Target, a saurian interleukin-1: IMDLPTPFIFTLRDVKQKVVRLQSNNLVAETSNSDPEKLSVVPNRFVQGKQYPIILGVQGGSSCLSCGTSAQPKLQLEVSNKQIMELFEDKEQATRFTFHNIPEGSTHRFESAAYPGWFLCTSQKSSEPIHITNRMGETEITEFYFNRILT

Starting design, an 86-residue minibinder: SFDPDNPDQIDQMRAVLGFIAMAKEVPVDEREFDDIFDEARREAERGRVSRRTRRALRRLYRRIMEAAREKDDDDEFDDSDLDDFQ

Folding the sequences together gives this model.
Amino acid sequence: IMDLPTPFIFTLRDVKQKVVRLQSNNLVAETSNSDPEKLSVVPNRFVQGKQYPIILGVQGGSSCLSCGTSAQPKLQLEVSNKQIMELFEDKEQATRFTFHNIPEGSTHRFESAAYPGWFLCTSQKSSEPIHITNRMGETEITEFYFNRILT
Amino acid sequence: SFDPDNPDQIDQMRAVLGFIAMAKEVPVDEREFDDIFDEARREAERGRVSRRTRRALRRLYRRIMEAAREKDDDDEFDDSDLDDFQ
Repeated sequence: IMDLPTPFIFTLRDVKQKVVRLQSNNLVAETSNSDPEKLSVVPNRFVQGKQYPIILGVQGGSSCLSCGTSAQPKLQLEVSNKQIMELFEDKEQATRFTFHNIPEGSTHRFESAAYPGWFLCTSQKSSEPIHITNRMGETEITEFYFNRILT
Repeated sequence: SFDPDNPDQIDQMRAVLGFIAMAKEVPVDEREFDDIFDEARREAERGRVSRRTRRALRRLYRRIMEAAREKDDDDEFDDSDLDDFQ
């Protein structure tokens, strides 16, 4: 009953309507009518507190978004030996892959569990990599439409 | 399987059930949800979750999971998980 048989699938679009898509090894936000990247999403079931702690993967969960080393808040797609469902089972490694999904009306913000106060964001300019920021309410966009799709 | 007397497993169930409800847009009375899980957590820390609290968990789980499966229309409901609350 605590198991998920497969990840749920979501797409992301920021509030300025840029779609999040995979280019090479980076997720970028771009103005486009093209299909957004299908993100594999599972909860981190080992974290209490803030709303909906989750892990976000691309390419069926073979690479997952992580915040980098403990000294440097940096977003990366971690190419690793572990698939998203292996991270779902791994209490010890899950924190660097975890974002707190915070719904606010029709949009969501995603706070890094590894770096509290740092949020997933896009640049105003199209086709830039997504990243994380602690400068809330400034130039970076931190609000997203986070929509589940059926596969 | 689920052990309701294990406080870590209560926490894990809370996280997964909350995620499913959010993801499938199942309406949840958050005060009721939080009250039931907070009480279950307290009882599990004392070594045993009462029959009354286990029944409340079971009803909450059933209500959310049945609504979640109806959202997709093609999901199969398997109530074998409800036996974990006996």

The site combined a hydrophobic patch on the target's strands (Phe8, Phe10, Val41, Val42, Pro43 and Ile54) with its N-terminal Ile1 and Met2, a largely polar loop from Asn44 to Tyr52, and Arg148 near its C-terminus. The binder lay against this surface mainly through helix 1.

Every structure, gain and loss described here was computed, and none was measured. Each trial made several swaps in the template, meaning the best binder up to that point.

The first trial changed Ala23 to Glu and Asp72 to Glu, and was predicted to destabilize the complex severely. Ala23, in helix 1, had rested against the target's Phe8 and Phe10, whereas glutamate kept only Phe10. In the binder's loop, Glu72 gave up the salt bridge to target Arg148 and lay against Leu150, and the whole binder shifted. Placing a charge against aromatic rings was probably costly, though the lost bridge may also have mattered.

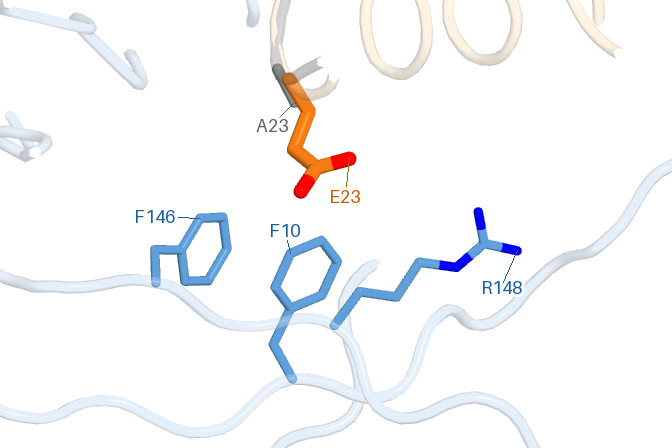
Ala23 to Glu near target Phe10, Phe146 and Arg148, with the old binder laid onto the new pose, the old side chain gray, the new one orange and target residues blue. The close-ups each come from a single predicted structure, whose polar contacts are dashed; only those that persist from model to model count as bonds in the text.

Phe2 to Leu, Gln12 to Trp and Asp84 to Tyr together came out far behind in the prediction. Leu2, in the binder's opening loop, kept target Ile1 but lost Met2. Trp12 still met target Met2 and Arg45 but traded Phe46 for Phe88, and binder Val16 lost Arg45, suggesting that the bulky ring disturbed the seating of helix 1. Position 84 had no lasting contact in either form.

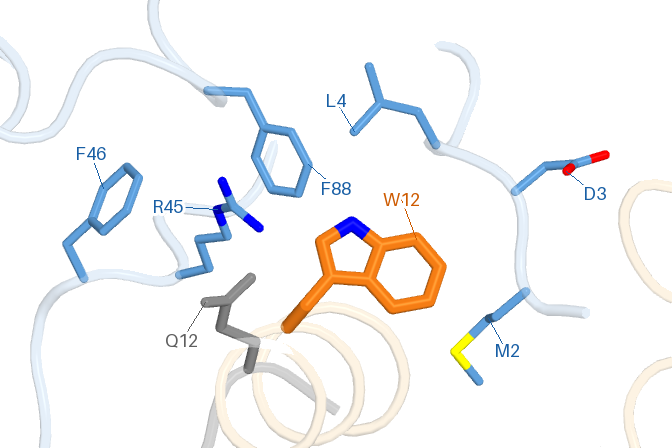
Gln12 to Trp among target Met2, Asp3, Leu4, Arg45, Phe46 and Phe88.

For Phe2 to Tyr, Ile20 to Leu and Asp72 to Glu, the predicted effect was negative. Leu20 made fuller contact with target Phe8, but Tyr2 lost target Met2, and Glu72 again failed to pair with target Arg148. Glutamate carries the same charge as aspartate, so that bridge seemed to depend on side-chain length too.

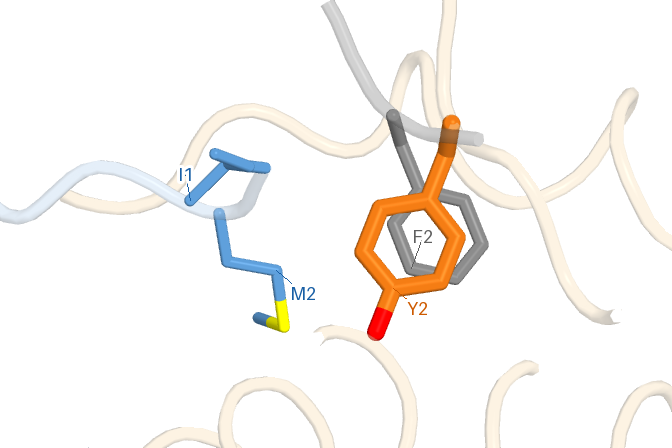
Phe2 to Tyr beside target Ile1 and Met2.

Swapping Gln12 to Tyr and Phe85 to Leu was expected to hurt. Tyr12 formed hydrogen bonds to the backbone of target Met2 and Leu4, while position 85, in helix 4, made no consistent contact. As with tryptophan, the ring traded target Phe46 for Phe88, and binder Val16 lost target Arg45. The new bonds apparently did not repay the cost of accommodating it.

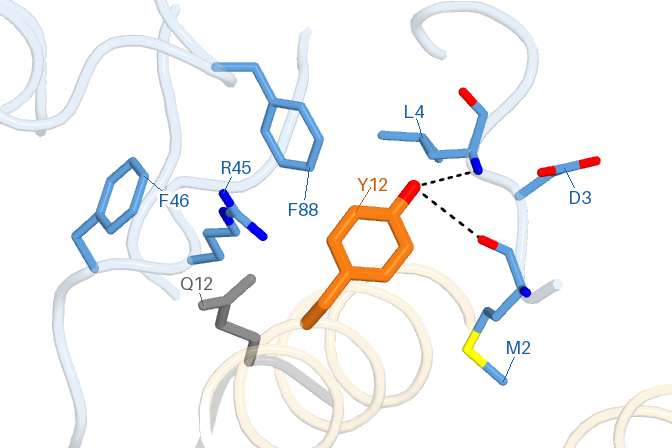
Gln12 to Tyr among target Met2, Asp3, Leu4, Arg45, Phe46 and Phe88.

Lys24 to Asn with Asp75 to Leu was predicted to stabilize the complex, and both swaps entered the template. Lys24 had lain against target Phe8 and Arg148, putting like charges close together, whereas Asn24 hydrogen-bonded to that arginine. Leu75 brought a previously unengaged loop position onto Phe8, joined by binder Ile20, and binder Glu30 gained a hydrogen bond to target Gln51. Less repulsion and better burial of the ring were both plausible causes, and this trial could not separate them.

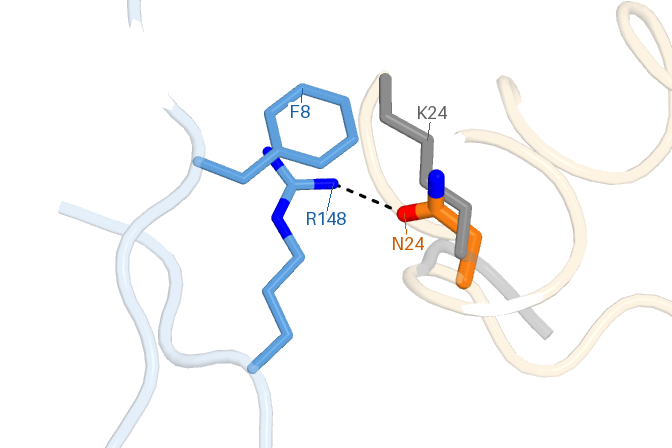
Lys24 to Asn beside target Phe8 and Arg148.

A variant with Phe2 to Leu and Gln9 to Asp was predicted to bind more weakly than the new template. Leu2 only grazed target Ile1 and Met2, and Asp9 lost the contact that glutamine had made with Met2. Binder Met13 and Asp81 picked up contacts on the target's N-terminus, but seemingly could not make up for the smaller side chains.

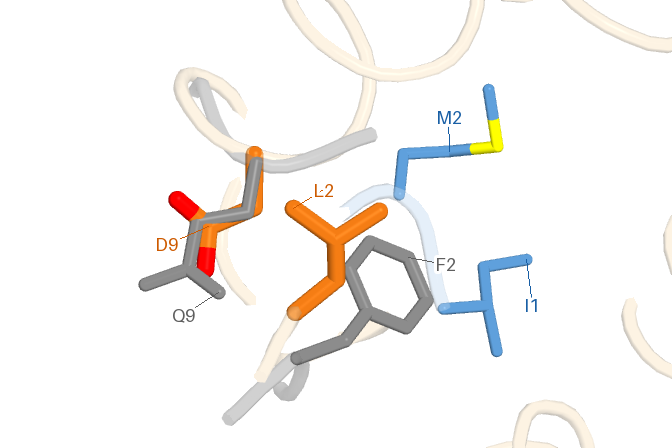
Phe2 to Leu and Gln9 to Asp near target Ile1 and Met2.

The next trial, Asp11 to Gly, Phe19 to Lys and Ile20 to Phe, had a strongly negative predicted effect. The variant could not be placed reliably on the target, so its contacts were unknown. In the template, Asp11 had hydrogen-bonded to target Gln48, Ile20 had touched Phe8, and Phe19 had nestled among target Leu4, Phe8, Phe10, Val41, Val42, Pro43 and Ile54. Lysine in that greasy hollow was the likeliest problem, though it was not tested alone.

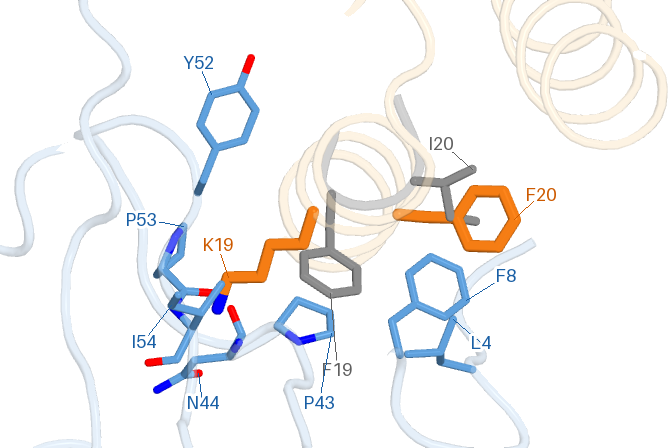
Phe19 to Lys and Ile20 to Phe, laid onto the earlier design's pose, with target Leu4, Phe8, Pro43, Asn44, Tyr52, Pro53 and Ile54.

Pairing Phe2 to Leu with Glu30 to Gln was expected to hurt. Leu2 held target Ile1 without Met2, and binder Gln9 and Gln12 lost that methionine as well. In helix 2, Gln30 no longer hydrogen-bonded to target Gln51, perhaps because an amide is a weaker acceptor than a carboxylate.

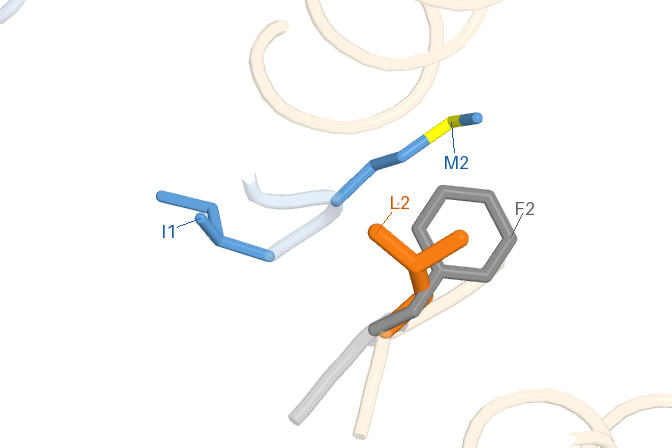
Phe2 to Leu beside target Ile1 and Met2.

Lys71 to Glu and Asp72 to Ser came out behind in the prediction. Position 71, in helix 3, merely brushed target Leu150 before and after. Asp72 had leaned on target Arg148 and Leu150 and formed a salt bridge with the arginine, while neutral serine hardly reached either, making it the more likely cause.

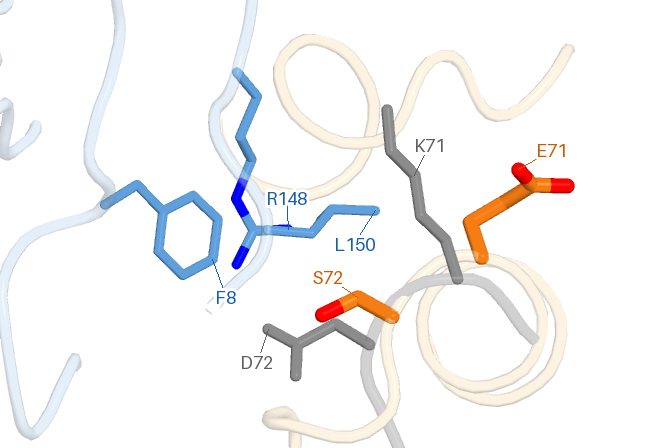
Asp72 to Ser and Lys71 to Glu near target Phe8, Arg148 and Leu150.

Changing Val16 to Ile, Asn24 to Glu and Glu30 to His was predicted to destabilize the complex. Ile16 kept valine's contacts with target Met2 and Arg45, and Glu24 touched target Phe8 and formed a salt bridge with Arg148. However, His30 lost the bond to target Gln51, and binder Phe19 lost target Leu4 and Phe10. Those losses may have outweighed the new charge pair.

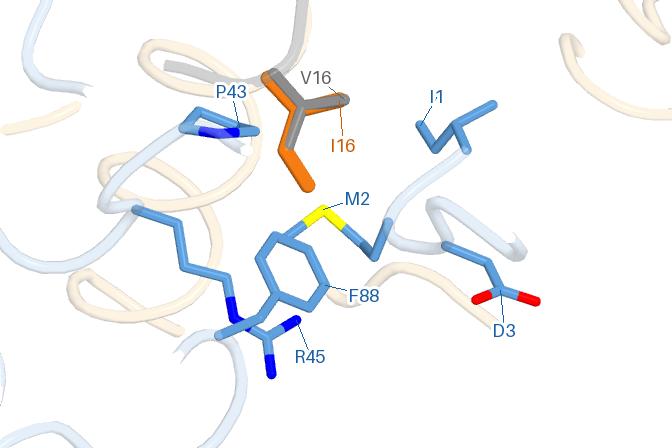
Val16 to Ile among target Ile1, Met2, Asp3, Pro43, Arg45 and Phe88.

With Asp11 to Leu and Ala23 to Val, the design was predicted to bind much more weakly. Leu11 still touched target Gln48 but could not hydrogen-bond to it. Val23 stayed on target Phe8 and Phe10, while binder Phe19 lost Phe10. Even a small branched side chain may have wedged the helix away from the rings.

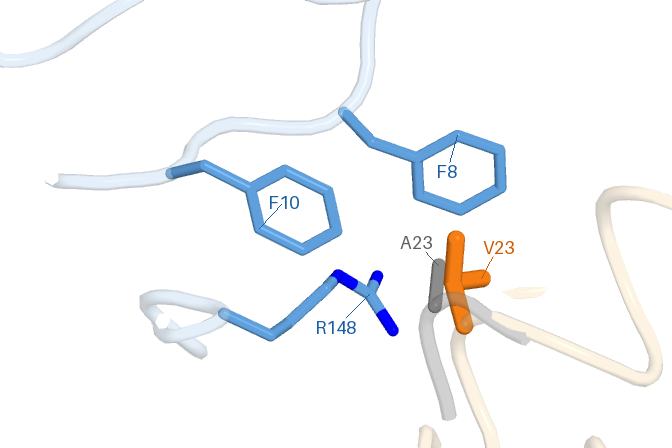
Ala23 to Val beside target Phe8, Phe10 and Arg148.

Gln12 to Gly, Met13 to Leu and Asp34 to Asn came out ahead in the prediction, and all were carried into the template. Gly12 largely gave up target Met2 and Arg45, including a hydrogen bond to the latter. Leu13 covered target Met2 as well as Ile1, and Asn34, in helix 2, bonded to target Gln51 where aspartate had made no lasting contact. Binder Asp11 also reached the backbone of target Gly49, and binder Arg14 settled against Gly49 and Lys50. Removing bulk may have let helix 1 approach this loop, but no single swap could be credited.

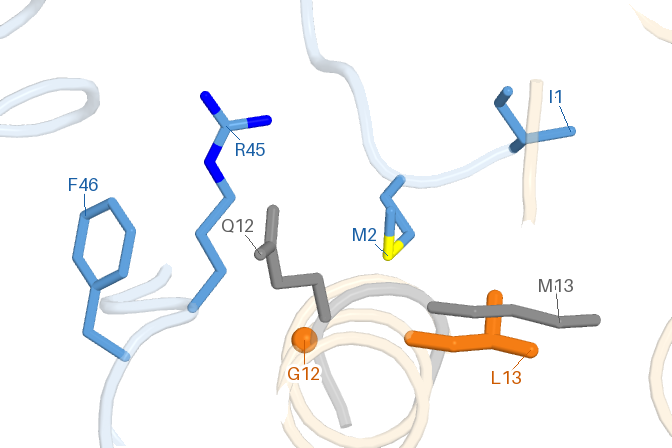
Gln12 to Gly and Met13 to Leu near target Ile1, Met2, Arg45 and Phe46.

For Asp8 to Tyr, Ala15 to Val and Phe33 to Tyr, the predicted effect on this template was negative. Tyr8 found no stable partner, Val15 added target Arg45 to its contact with Pro53, and Tyr33 lost target Gln51. The hold of binder Asp11 and Arg14 on target Gly49 and Lys50 also loosened, possibly because valine needed more room than alanine.

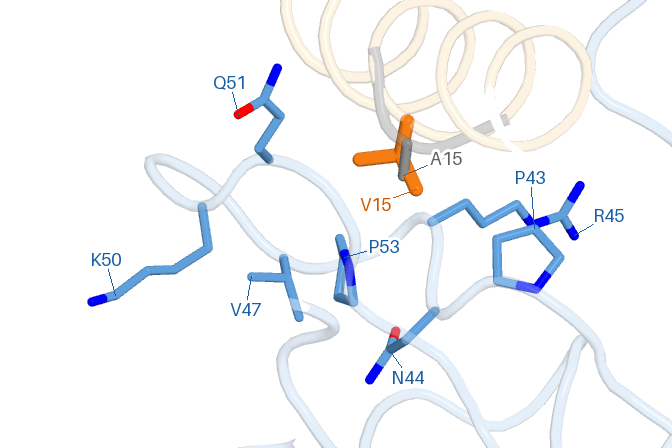
Ala15 to Val among target Pro43, Asn44, Arg45, Val47, Lys50, Gln51 and Pro53.

Val16 to Phe plus Gly18 to Val was expected to hurt badly. Both helix 1 positions gained contact, Phe16 reaching target Asp3 as well as Met2, and Val18 pressing on target Tyr52. Yet binder Gln9, Asp11 and Arg14 lost their respective contacts with target Met2, Gly49 and Gln51, as though the added bulk had displaced its neighbours.

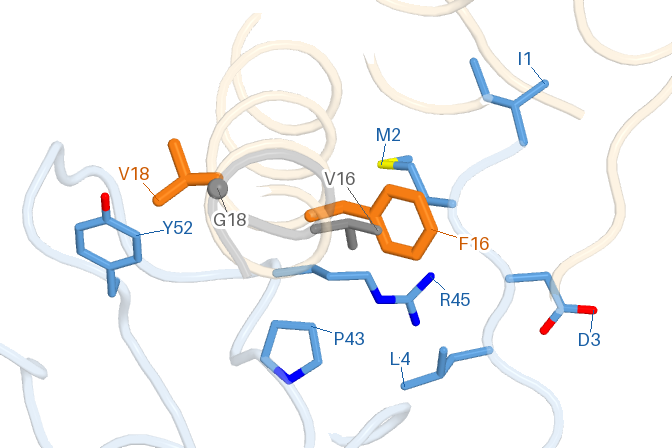
Val16 to Phe and Gly18 to Val with target Ile1, Met2, Asp3, Leu4, Pro43, Arg45 and Tyr52.

Swapping Asn24 to Ile and returning Asn34 to Asp was predicted to destabilize the complex. Ile24 touched target Phe8 but could not bond to Arg148, and Asp34 lost the bond to target Gln51. Binder Asp11 and Arg14 lost contacts with the target loop even though Gly12 remained, hinting that glycine alone did not secure that arrangement.

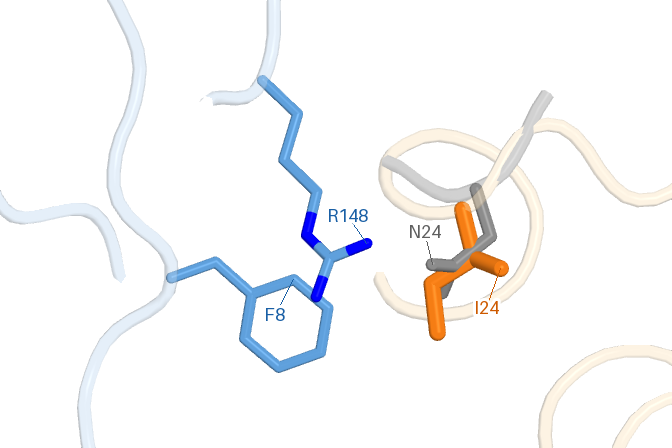
Asn24 to Ile beside target Phe8 and Arg148.

Phe2 to Tyr with Arg14 to Ala came out far behind in the prediction. Tyr2 kept target Met2 and added Ile1. Alanine, however, lost all of arginine's contacts with target Gly49, Lys50 and Gln51, including a bond to the Gly49 backbone. Binder Asp11, Ala15 and Glu30 also lost contacts, suggesting that Arg14 had supported this whole edge of the interface.

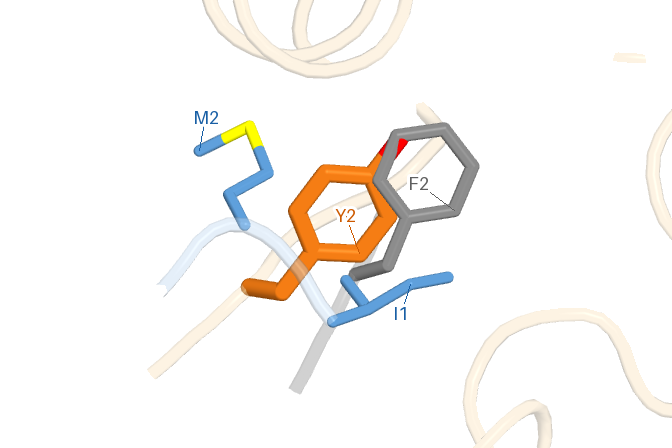
Phe2 to Tyr near target Ile1 and Met2.

A variant carrying Ser1 to Ile, Arg14 to Asn and Val16 to Asn was predicted to bind far more weakly. The binder's first residue remained unengaged. Asn14 only skimmed target Gly49, and the same neighbouring contacts vanished as with alanine. Polar Asn16 lost valine's packing against target Met2, so both lost reach and lost hydrophobicity probably contributed.

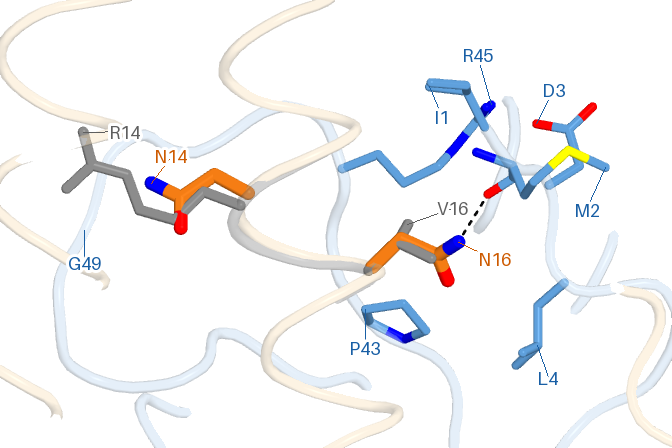
Val16 to Asn and Arg14 to Asn with target Ile1, Met2, Asp3, Leu4, Pro43, Arg45 and Gly49.

Ala23 to Asp, Val28 to Ile and Asp72 to Gly had a large negative predicted effect. Asp23 left target Phe8 and Phe10 for a salt bridge with Arg148, which Gly72 had released, while loop residue Ile28 made no lasting contact. The binder shifted and lost contacts with target Gln48 and Gly49. The new charge pair seemingly came at the expense of the overall fit.

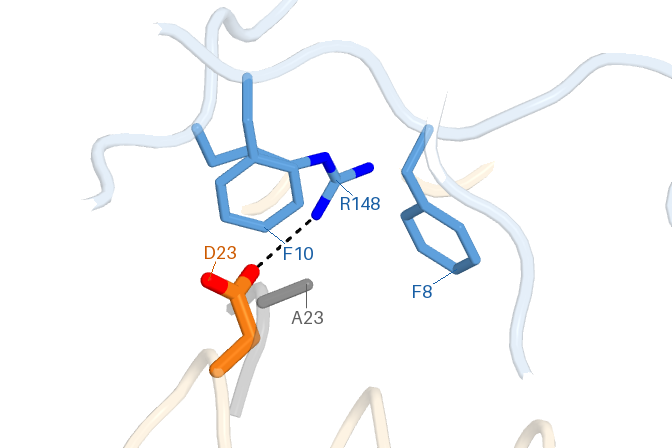
Ala23 to Asp beside target Phe8, Phe10 and Arg148.

Changing Gln9 to Asn and Ala23 to Tyr was expected to hurt greatly. The shorter Asn9 lost target Met2. Tyr23 kept target Phe8 and Phe10, reached Leu150 and made hydrogen bonds with Arg148 and the Ile149 backbone, but binder Leu75 lost Phe8 and binder Arg14 lost Gln51. Crowding was a possible cause, though the contacts did not clearly explain so large a drop.

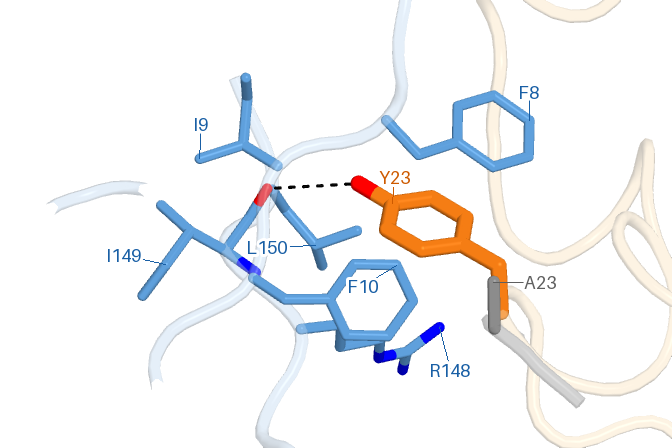
Ala23 to Tyr among target Phe8, Ile9, Phe10, Arg148, Ile149 and Leu150.

The best design combined Gln12 to Gly, Met13 to Leu, Lys24 to Asn, Asp34 to Asn and Asp75 to Leu. It came out far ahead of the start in the prediction, with a confidently modelled interface.

Its sequence: SFDPDNPDQIDGLRAVLGFIAMANEVPVDEREFNDIFDEARREAERGRVSRRTRRALRRLYRRIMEAAREKDDDLEFDDSDLDDFQ

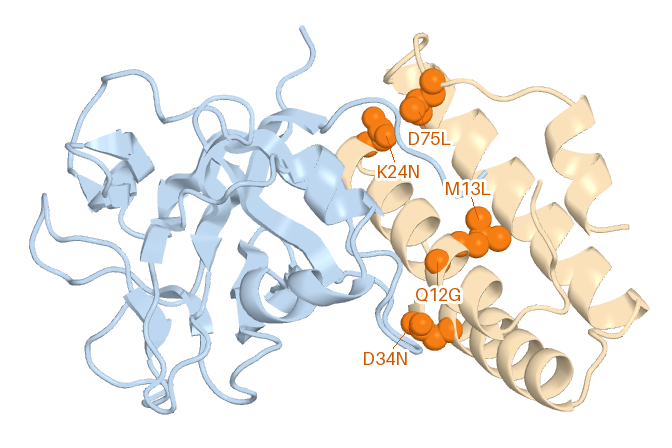
The whole final complex, with the target pale blue, the binder pale orange and side chains that differ from the start as orange spheres.

The predictions favored hydrophobic cover for the target's patch around Phe8 and Phe10, supplied by binder Phe19, Ile20, Met22, a small Ala23 and Leu75. They also favored binder Phe2, Gln9, Leu13 and Val16 around the target's N-terminus, with little bulk at position 12. The polar edges called for side chains of the appropriate reach: binder Asp11, a long Arg14, Glu30 and Asn34 along the target loop from Gln48 to Tyr52, and binder Asn24 and Asp72 at target Arg148.

Although the swaps always came in groups, the predictions argued against charge at binder position 19, anything larger than alanine at 23, aromatic residues at 12, extra bulk at 15, 16 or 18, and replacing Phe2, Arg14 or Asp72. They favored new contacts that left helix 1 well seated along the target.